# Recognition of an anti-anti-sigma factor by an antibody Fv

A loop tyrosine of the target, an anti-anti-sigma factor from candidate-phyla bacteria, lies against the second VH loop of the starting antibody. Beside it, the site continues across helices that present hydrophobic side chains among charged ones.

Target: MADTFQVTVRKEPNYAVLYTDGYINNTGGEKIAQECYKMLDEGIKNFILNLAKSPIVNSVGIAVLIELIERVREDGEKVIFCNCTPVISKTFKIMGLTQYAELYNDEKEAVAHIHS

Starting Fv: VH: EVKLHQSGAELVNPGASVKISCKAPGYLFLDYPTEWVKQRPGHGLEWIGEIQPKYGETNYNEKFKDKATFTADTSSNTAYMQLSSLTSDDSAVYYCAKDYILYWGQGTTVTVSS VL: DIELTQSPSSMYASLGERVTITCKASQDIKYFLNWFQQKPGKSPKTLIYHASNLMDGVPSRFSGSGSGQDYSLIISSLEFEDMGIYYCLQQYSDPLTFGGGTKLELK

Here is the predicted structure of the unmutated complex.
């Protein structure tokens, strides 16, 4: 059983936290997006992506995340990120994701900003 | 400065295989995919695919799926591309690239004799 | 596959001239477009990433612009060392693809 990418979800009344583990490539990005789209249809409007266990992305994975961010902006409220490694933070800046979403140091800071 | 060092030029017979190496700085090797690119006169540049060394996960351009094989050695910070069943169409300069194709290796010329 | 069409395929220009090279994608690539230069006998050198961001050490006479399907590389005042071939690259969708190149020659 190859288990290269996993998403664990914690639902709260006004937001969900997604805990990703593994490589955010096209497949990983799509798994994240499908979880968020499902929850968006259920009425959850805010999503925190906790990337503590996802230290590696590629450009196509980031493109999928940007599409997710745009979809949630239209049909919900926010997608934000926390616990990004310095490599991920640099990569997100280079690939333009930071033009679409905010990055926070940890989950507490991310939650605090959901309702501002 | 980022330096990617590729193995030297190869002159090979049709039907043989060749293995090209690409050594990267340690901080760049594990955290970024290694991309491979083919350049031939008159055919431009073609993306062959990538390998993520940390997980060994590969992604091939379908055009090269039966031609190229990627491996990585984390102990030496070196990625490899093997080209098999060589024909004259495989004569080209091959590049590795890192940091999402921001940094390029010096290139490896492969010449398949006729 | 996303096709990138560069224009022109080749050109001659004079020192000090403003040069514009275009890259048109077959679909929206949301700024996932790099420009790189290849001088004769040399490996490629990235100039611009994410459509408009200048790489460190690249002269400010280079700039990039565009959105959607239409992107441009601009050299504001051509210098002798700018001779070479210019390529665009999209990183939006697999397989990653390159433009056909624009050969820039000095008169």
């Amino acid at each position: 059983m190859a288990d290269t990418f996993q998403v664990t979800v914690r639902k709260e009344p006004n937001y969900a936290v997604l805990y990703t583990d593994g490589y955010i490539n096209n497949t990983g990005g799509e798994k994240i997006a499908q979880e968020c789209y499902k929850m968006l249809d259920e009425g959850i409007k805010n999503f925190i992506l906790n990337l503590a266990k996802s230290p590696i992305v590629n450009s196509v994975g980031i493109a999928v995340l940007i599409e997710l961010i745009e979809r949630v902006r239209e049909d919900g409220e926010k997608v934000i990120f926390c616990n990004c490694t310095p490599v991920i933070s640099k990569t997100f800046k280079i690939m333009g994701l930071t033009q679409y979403a905010e990055l926070y140091n940890d989950e507490k800071e991310a939650v605090a900003h959901i309702h501002s | 400065e980022v330096k990617l060092h590729q193995s030297g030029a190869e002159l090979v017979n049709p039907g043989a295989s060749v293995k090209i190496s690409c050594k990267a700085p340690g901080y760049l090797f594990l955290d970024y995919p290694t991309e491979w690119v083919k350049q031939r006169p008159g055919h431009g540049l073609e993306w062959i695919g990538e390998i993520q060394p940390k997980y060994g996960e590969t992604n091939y351009n379908e055009k090269f799926k039966d031609k190229a094989t990627f491996t990585a050695d984390t102990s030496s910070n070196t990625a490899y591309m093997q080209l098999s069943s060589l024909t004259s169409d495989d004569s080209a300069v091959y590049y590795c690239a890192k940091d999402y194709i921001l940094y390029w290796g010096q290139g490896t010329t492969v010449t398949v004799s006729s | 596959d996303i096709e990138l069409t560069q224009s022109p395929s080749s050109m001659y220009a004079s020192l000090g001239e403003r040069v514009t090279i275009t890259c048109k994608a077959s679909q929206d690539i949301k700024y996932f477009l790099n420009w790189f230069q290849q001088k004769p006998g040399k490996s490629p050198k990235t100039l611009i990433y994410h459509a408009s961001n200048l790489m460190d050490g690249v002269p400010s006479r280079f700039s990039g612009s565009g959105s959607g399907q239409d992107y441009s590389l601009i050299i504001s005042s051509l210098e002798f060392e700018d001779m070479g071939i210019y390529y665009c690259l999209q990183q939006y969708s697999d397989p990653l693809t390159f433009g056909g190149g624009t050969k820039l020659e000095l008169k």

All structures and binding effects here are calculated and await experimental testing. Numbering is sequential along each chain, with antibody residues marked VH or VL. Each trial modifies the template, the best design so far.

## Trial 1: VL Phe32→Leu

VL Phe32, in CDR-L1, rests against target Ser59, Ile62, Ala63, Ile66 and Met95. Leucine is predicted to diminish binding sharply, and the template stands. No reliable complex emerges, but leucine may be too small to cover this largely hydrophobic patch.

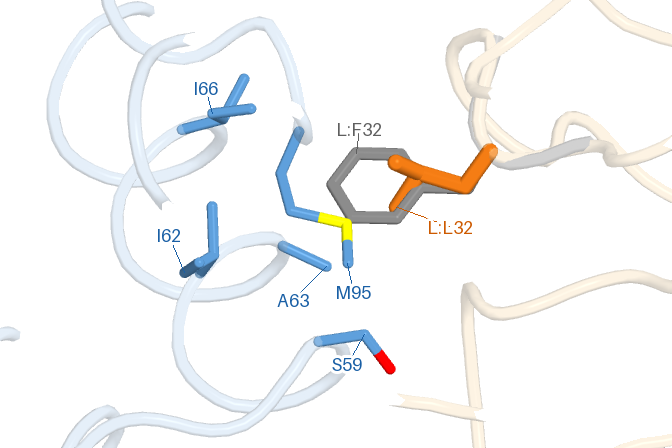
VL Phe32→Leu laid onto the template's pose, with the old side chain gray, the new one orange, and target Ser59, Ile62, Ala63, Ile66 and Met95 blue. The close-ups each come from a single predicted structure, whose polar contacts are dashed; the description keeps to bonds found in a majority of the models.

## Trial 2: VL Tyr31→Pro

The neighboring VL Tyr31 only grazes target Tyr100. The proline variant is a poorer predicted binder and is dropped. Its placement is uncertain; with so little contact to lose, the likelier cause is proline's constraint on the CDR-L1 backbone.

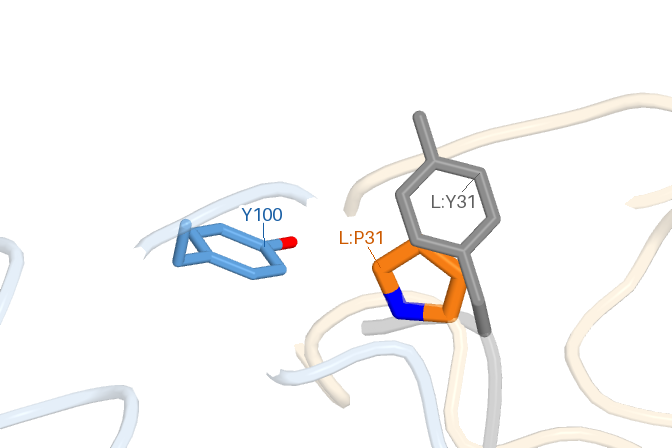
VL Tyr31→Pro beside target Tyr100.

## Trial 3: VL Phe32→Glu

Glutamate replaces the ring that covers target Ile62, Ile66 and their neighbors. The calculation strongly disfavors it, so phenylalanine stays. The variant has no dependable pose, plausibly because burying a carboxylate against nonpolar side chains is costly.

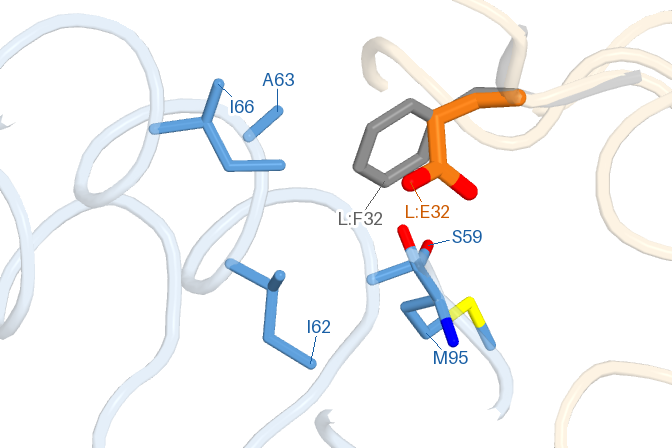
VL Phe32→Glu laid onto the template's pose, with target Ser59, Ile62, Ala63, Ile66 and Met95.

## Trial 4: VH Glu57→Val

VH Glu57, in CDR-H2, lies against target Tyr23 and hydrogen-bonds to target Asn25. Valine is predicted to boost binding and enters the template. It gives up the hydrogen bond but keeps the tyrosine contact, suggesting that a compact nonpolar neighbor suits the ring better than a charged one.

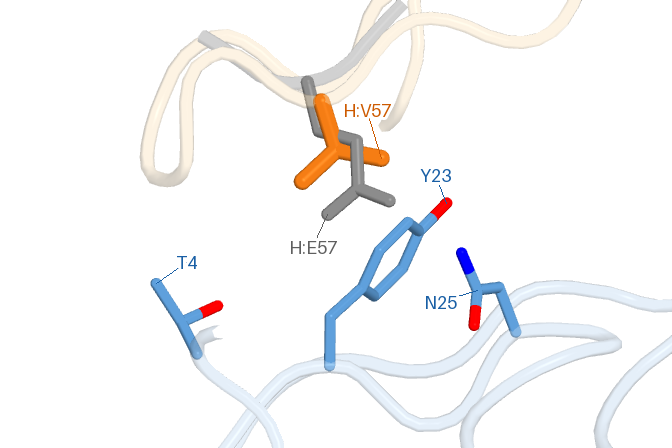
VH Glu57→Val with target Thr4, Tyr23 and Asn25.

## Trial 5: VL Lys30→Arg

VL Lys30, in CDR-L1, forms a salt bridge with target Glu70. Arginine underperforms badly in silico and is discarded. No trustworthy pose is available to explain why. Since the charge is conserved, the broader guanidinium group may fit poorly.

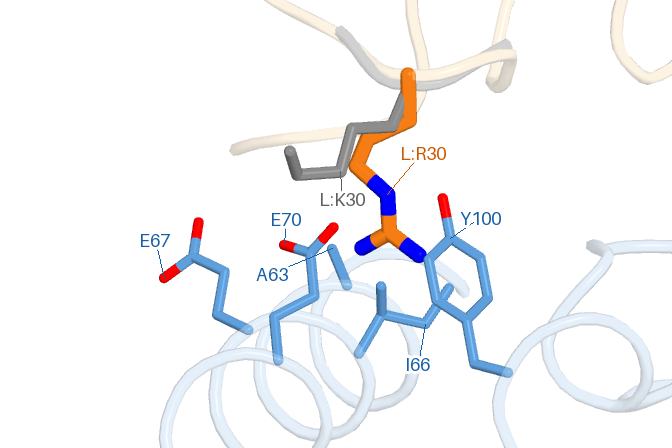
VL Lys30→Arg laid onto the template's pose, near target Ile66, Glu67 and Glu70.

## Trial 6: VH Pro33→Gln

VH Pro33, in CDR-H1, scarcely reaches target Tyr23. The glutamine variant is a better predicted binder and becomes the template. Glutamine packs against target Tyr23 and Asn58, while VH Tyr100 gains contact with target Ser59. The longer side chain probably fills space that proline leaves open.

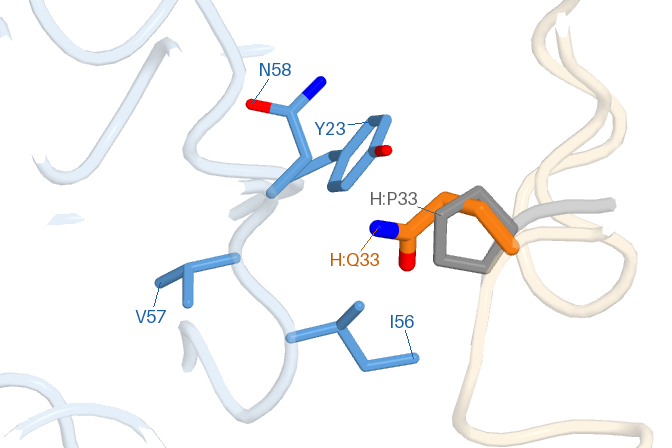
VH Pro33→Gln with target Tyr23, Ile56, Val57 and Asn58.

## Trial 7: VH Asp31→Met/VH Tyr55→Pro

VH Asp31, in CDR-H1, brushes target Ile56 and Val87; VH Tyr55, in CDR-H2, covers target Gly22, Tyr23 and Ile56. Together the replacements are predicted to diminish binding greatly, and neither is kept. The complex cannot be modelled with confidence. Proline removes an aromatic surface and may distort its loop, but either replacement could be responsible.

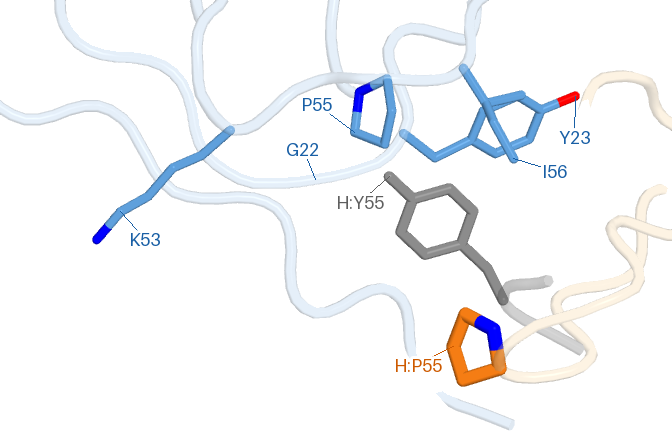
VH Tyr55→Pro with target Gly22, Tyr23, Lys53, Pro55 and Ile56.

## Trial 8: VL Phe32→Leu

Leucine is tried on the updated template, where VL Phe32 retains its original contacts. The variant is a far poorer predicted binder and is set aside. Its pose is again unreliable, suggesting that the VH gains cannot compensate for the missing ring.

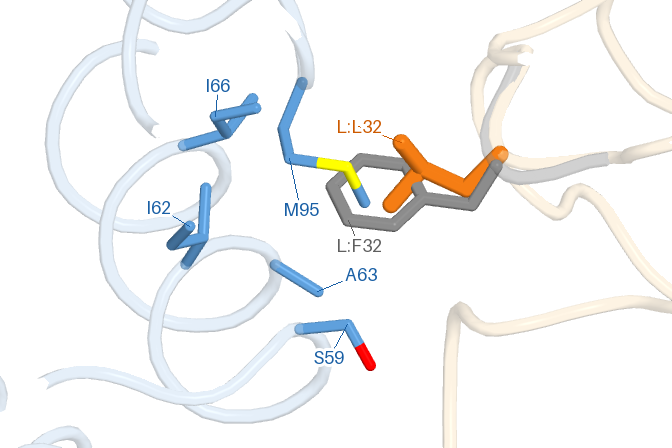
VL Phe32→Leu laid onto the template's pose, facing target Ser59, Ile62, Ala63, Ile66 and Met95.

## Trial 9: VH Lys54→Arg/VH Tyr100→Phe

VH Lys54, in CDR-H2, touches target Ile56. VH Tyr100, in CDR-H3, hydrogen-bonds to the target Val57 backbone and meets target Asn58, Ser59 and Thr91. Predicted binding is essentially unchanged, and the template stands.

Arginine keeps lysine's contact. Phenylalanine loses the hydrogen bond but adds packing against target Val57 and Met95, while VL Phe32 slips from target Ser59. Packing may offset the lost bond, although neither replacement is tested alone.

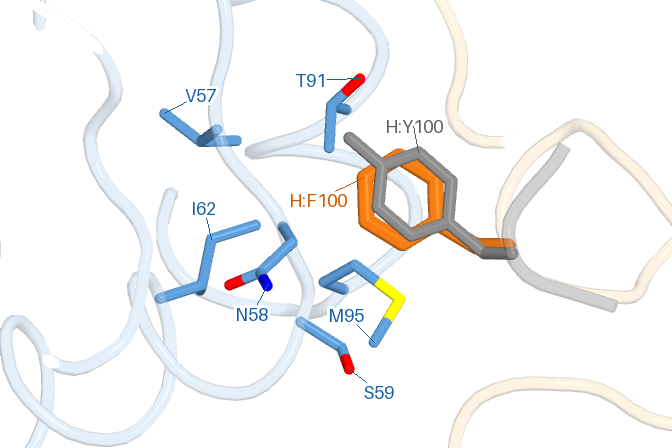
VH Tyr100→Phe among target Val57, Asn58, Ser59, Thr91 and Met95.

## Trial 10: VH Tyr100→Thr

Threonine replaces the same tyrosine, whose hydrogen bond reaches the target Val57 backbone. It is disfavored by the calculation and not retained. The short side chain contacts only target Met95. Taken with the phenylalanine variant, this suggests that the ring's bulk and reach matter more than having a hydroxyl.

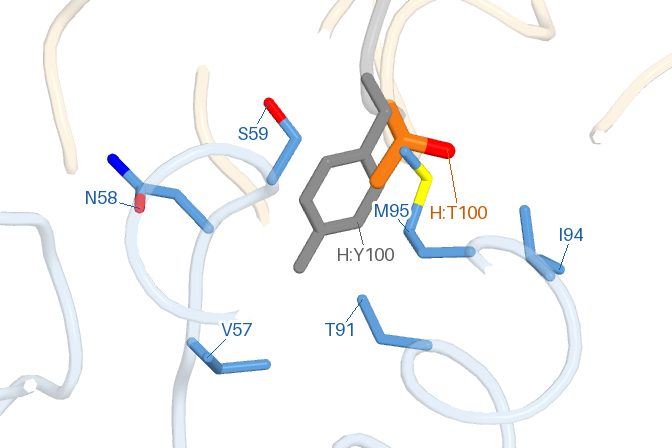
VH Tyr100→Thr with target Val57, Asn58, Ser59, Thr91, Ile94 and Met95.

## Trial 11: VH Gln52→Leu

VH Gln52, in CDR-H2, sits against target Tyr23 and Ile56. Leucine is predicted to diminish binding severely, so glutamine remains. No convincing pose results. The amide may serve a polar or structural role, though its packing contacts do not reveal one.

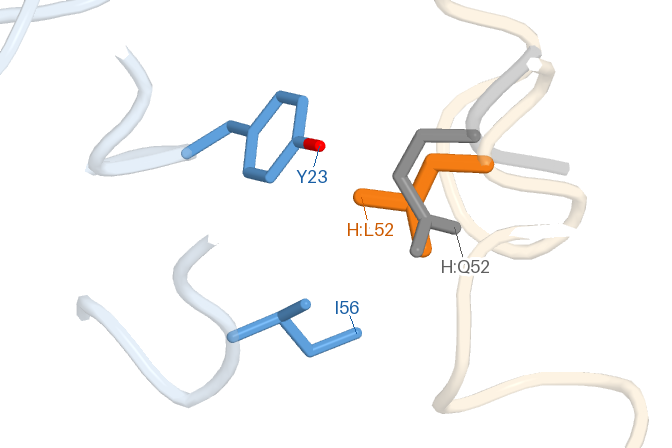
VH Gln52→Leu beside target Tyr23 and Ile56.

## Trial 12: VL His50→Leu

VL His50, in CDR-L2, hydrogen-bonds to the target Met95 backbone and lies against that residue and target Gly96. Leucine is strongly disfavored by the calculation and is dropped. Only packing with target Met95 survives at this position, and VH Tyr100 loses target Ser59. The exposed backbone probably needs a polar partner, which leucine cannot supply.

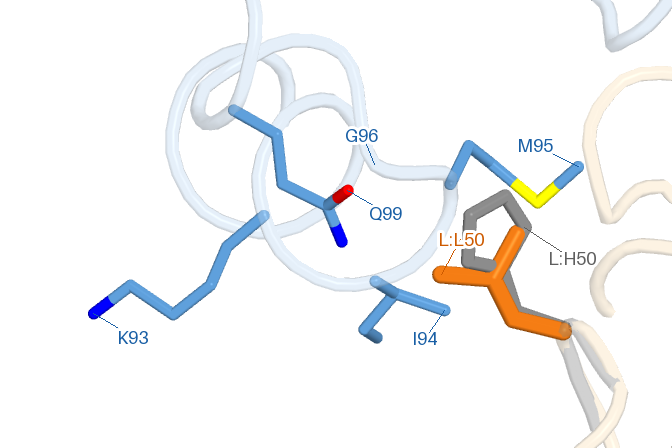
VL His50→Leu with target Ile94, Met95 and Gly96.

## Trial 13: VH Asp31→Ala

VH Asp31 makes only glancing contact with target Ile56 and Val87. The alanine variant is a much poorer predicted binder, and aspartate stays. Its pose is uncertain, and the contacts do not explain the loss. Aspartate may support the loop's shape or electrostatics, so its removal could also have contributed in trial 7.

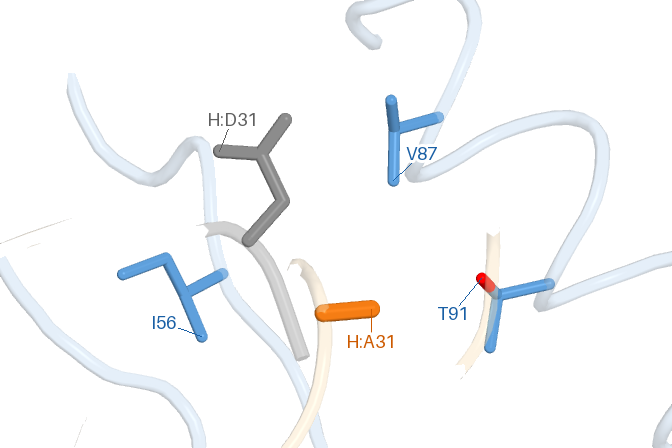
VH Asp31→Ala near target Ile56, Val87 and Thr91.

## Trial 14: VH Asp99→Gln/VL Tyr92→Phe

VH Asp99, in CDR-H3, forms a salt bridge with target Lys90. VL Tyr92, in CDR-L3, touches target Ala63 and Glu67, hydrogen-bonding to the latter. The double replacement outperforms the template in silico and is carried forward.

Glutamine merely skims target Lys90 and Ile94, and phenylalanine keeps the packing without the hydrogen bond. VH Glu50 also loses its hydrogen bond to target Tyr23, and VL Phe32 its contact with target Ser59. These losses do not explain the gain. A lower cost of stripping water from polar groups might, but neither replacement can be credited alone.

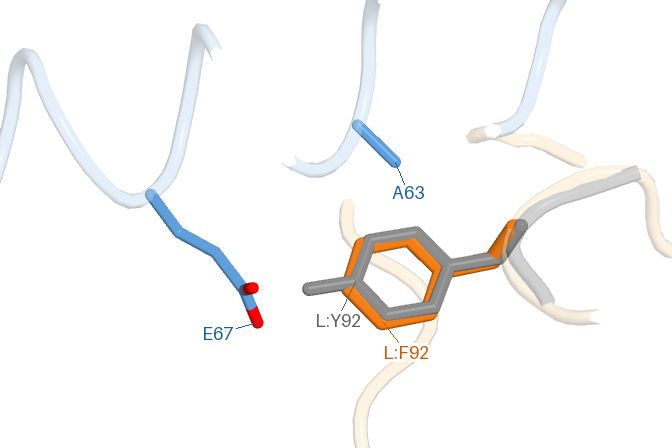
VL Tyr92→Phe against target Ala63 and Glu67.

## Trial 15: VL Phe32→Leu

VL Phe32 now meets target Ile62, Ala63, Ile66 and Met95. Leucine greatly underperforms in silico, leaving the template unchanged. It reaches only target Ala63. VL Gln91 loses its backbone hydrogen bond to target Ser59, and VH Gln33 and VH Tyr55 lose packing with target Tyr23 and Gly22, respectively. The ring thus appears to help seat both domains.

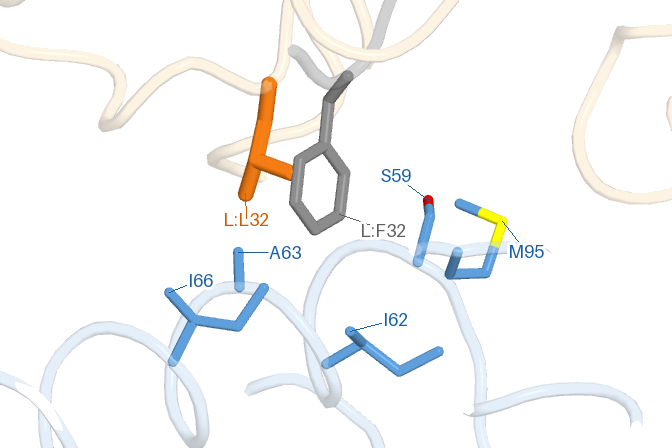
VL Phe32→Leu with target Ser59, Ile62, Ala63, Ile66 and Met95.

## VH Pro33→Gln/VH Glu57→Val/VH Asp99→Gln/VL Tyr92→Phe

The best design is that of trial 14, a far better predicted binder than the starting Fv, with a confidently modelled interface.

Final Fv: VH: EVKLHQSGAELVNPGASVKISCKAPGYLFLDYQTEWVKQRPGHGLEWIGEIQPKYGVTNYNEKFKDKATFTADTSSNTAYMQLSSLTSDDSAVYYCAKQYILYWGQGTTVTVSS VL: DIELTQSPSSMYASLGERVTITCKASQDIKYFLNWFQQKPGKSPKTLIYHASNLMDGVPSRFSGSGSGQDYSLIISSLEFEDMGIYYCLQQFSDPLTFGGGTKLELK

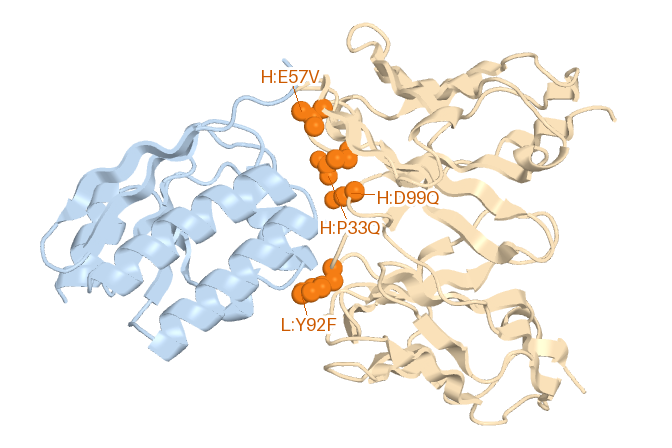
The final complex, with the target pale blue, the Fv pale orange and side chains that differ from the start as orange spheres.

## What the target wants

On the helical side, the predictions favor aromatic rings: phenylalanine at VL 32 over target Ile62, Ala63, Ile66 and Met95, and tyrosine, or perhaps phenylalanine, at VH 100. Around these they favor specific polar partners, VL Lys30 for target Glu70 and VL His50 for the target Met95 backbone.

Around target Tyr23, they favor glutamine at VH 33 and VH 52 and a small nonpolar valine at VH 57, with VH Tyr55 retained. Glutamine at VH 99 and phenylalanine at VL 92 are favored as a pair, so some salt bridges and hydrogen bonds appear dispensable.

The calculations argue against leucine or glutamate at VL 32, a short side chain at VH 100, proline at VL 31, and leucine at VH 52 or VL 50. Even seemingly mild changes, arginine for VL Lys30 or alanine for the lightly contacting VH Asp31, carry a large predicted cost.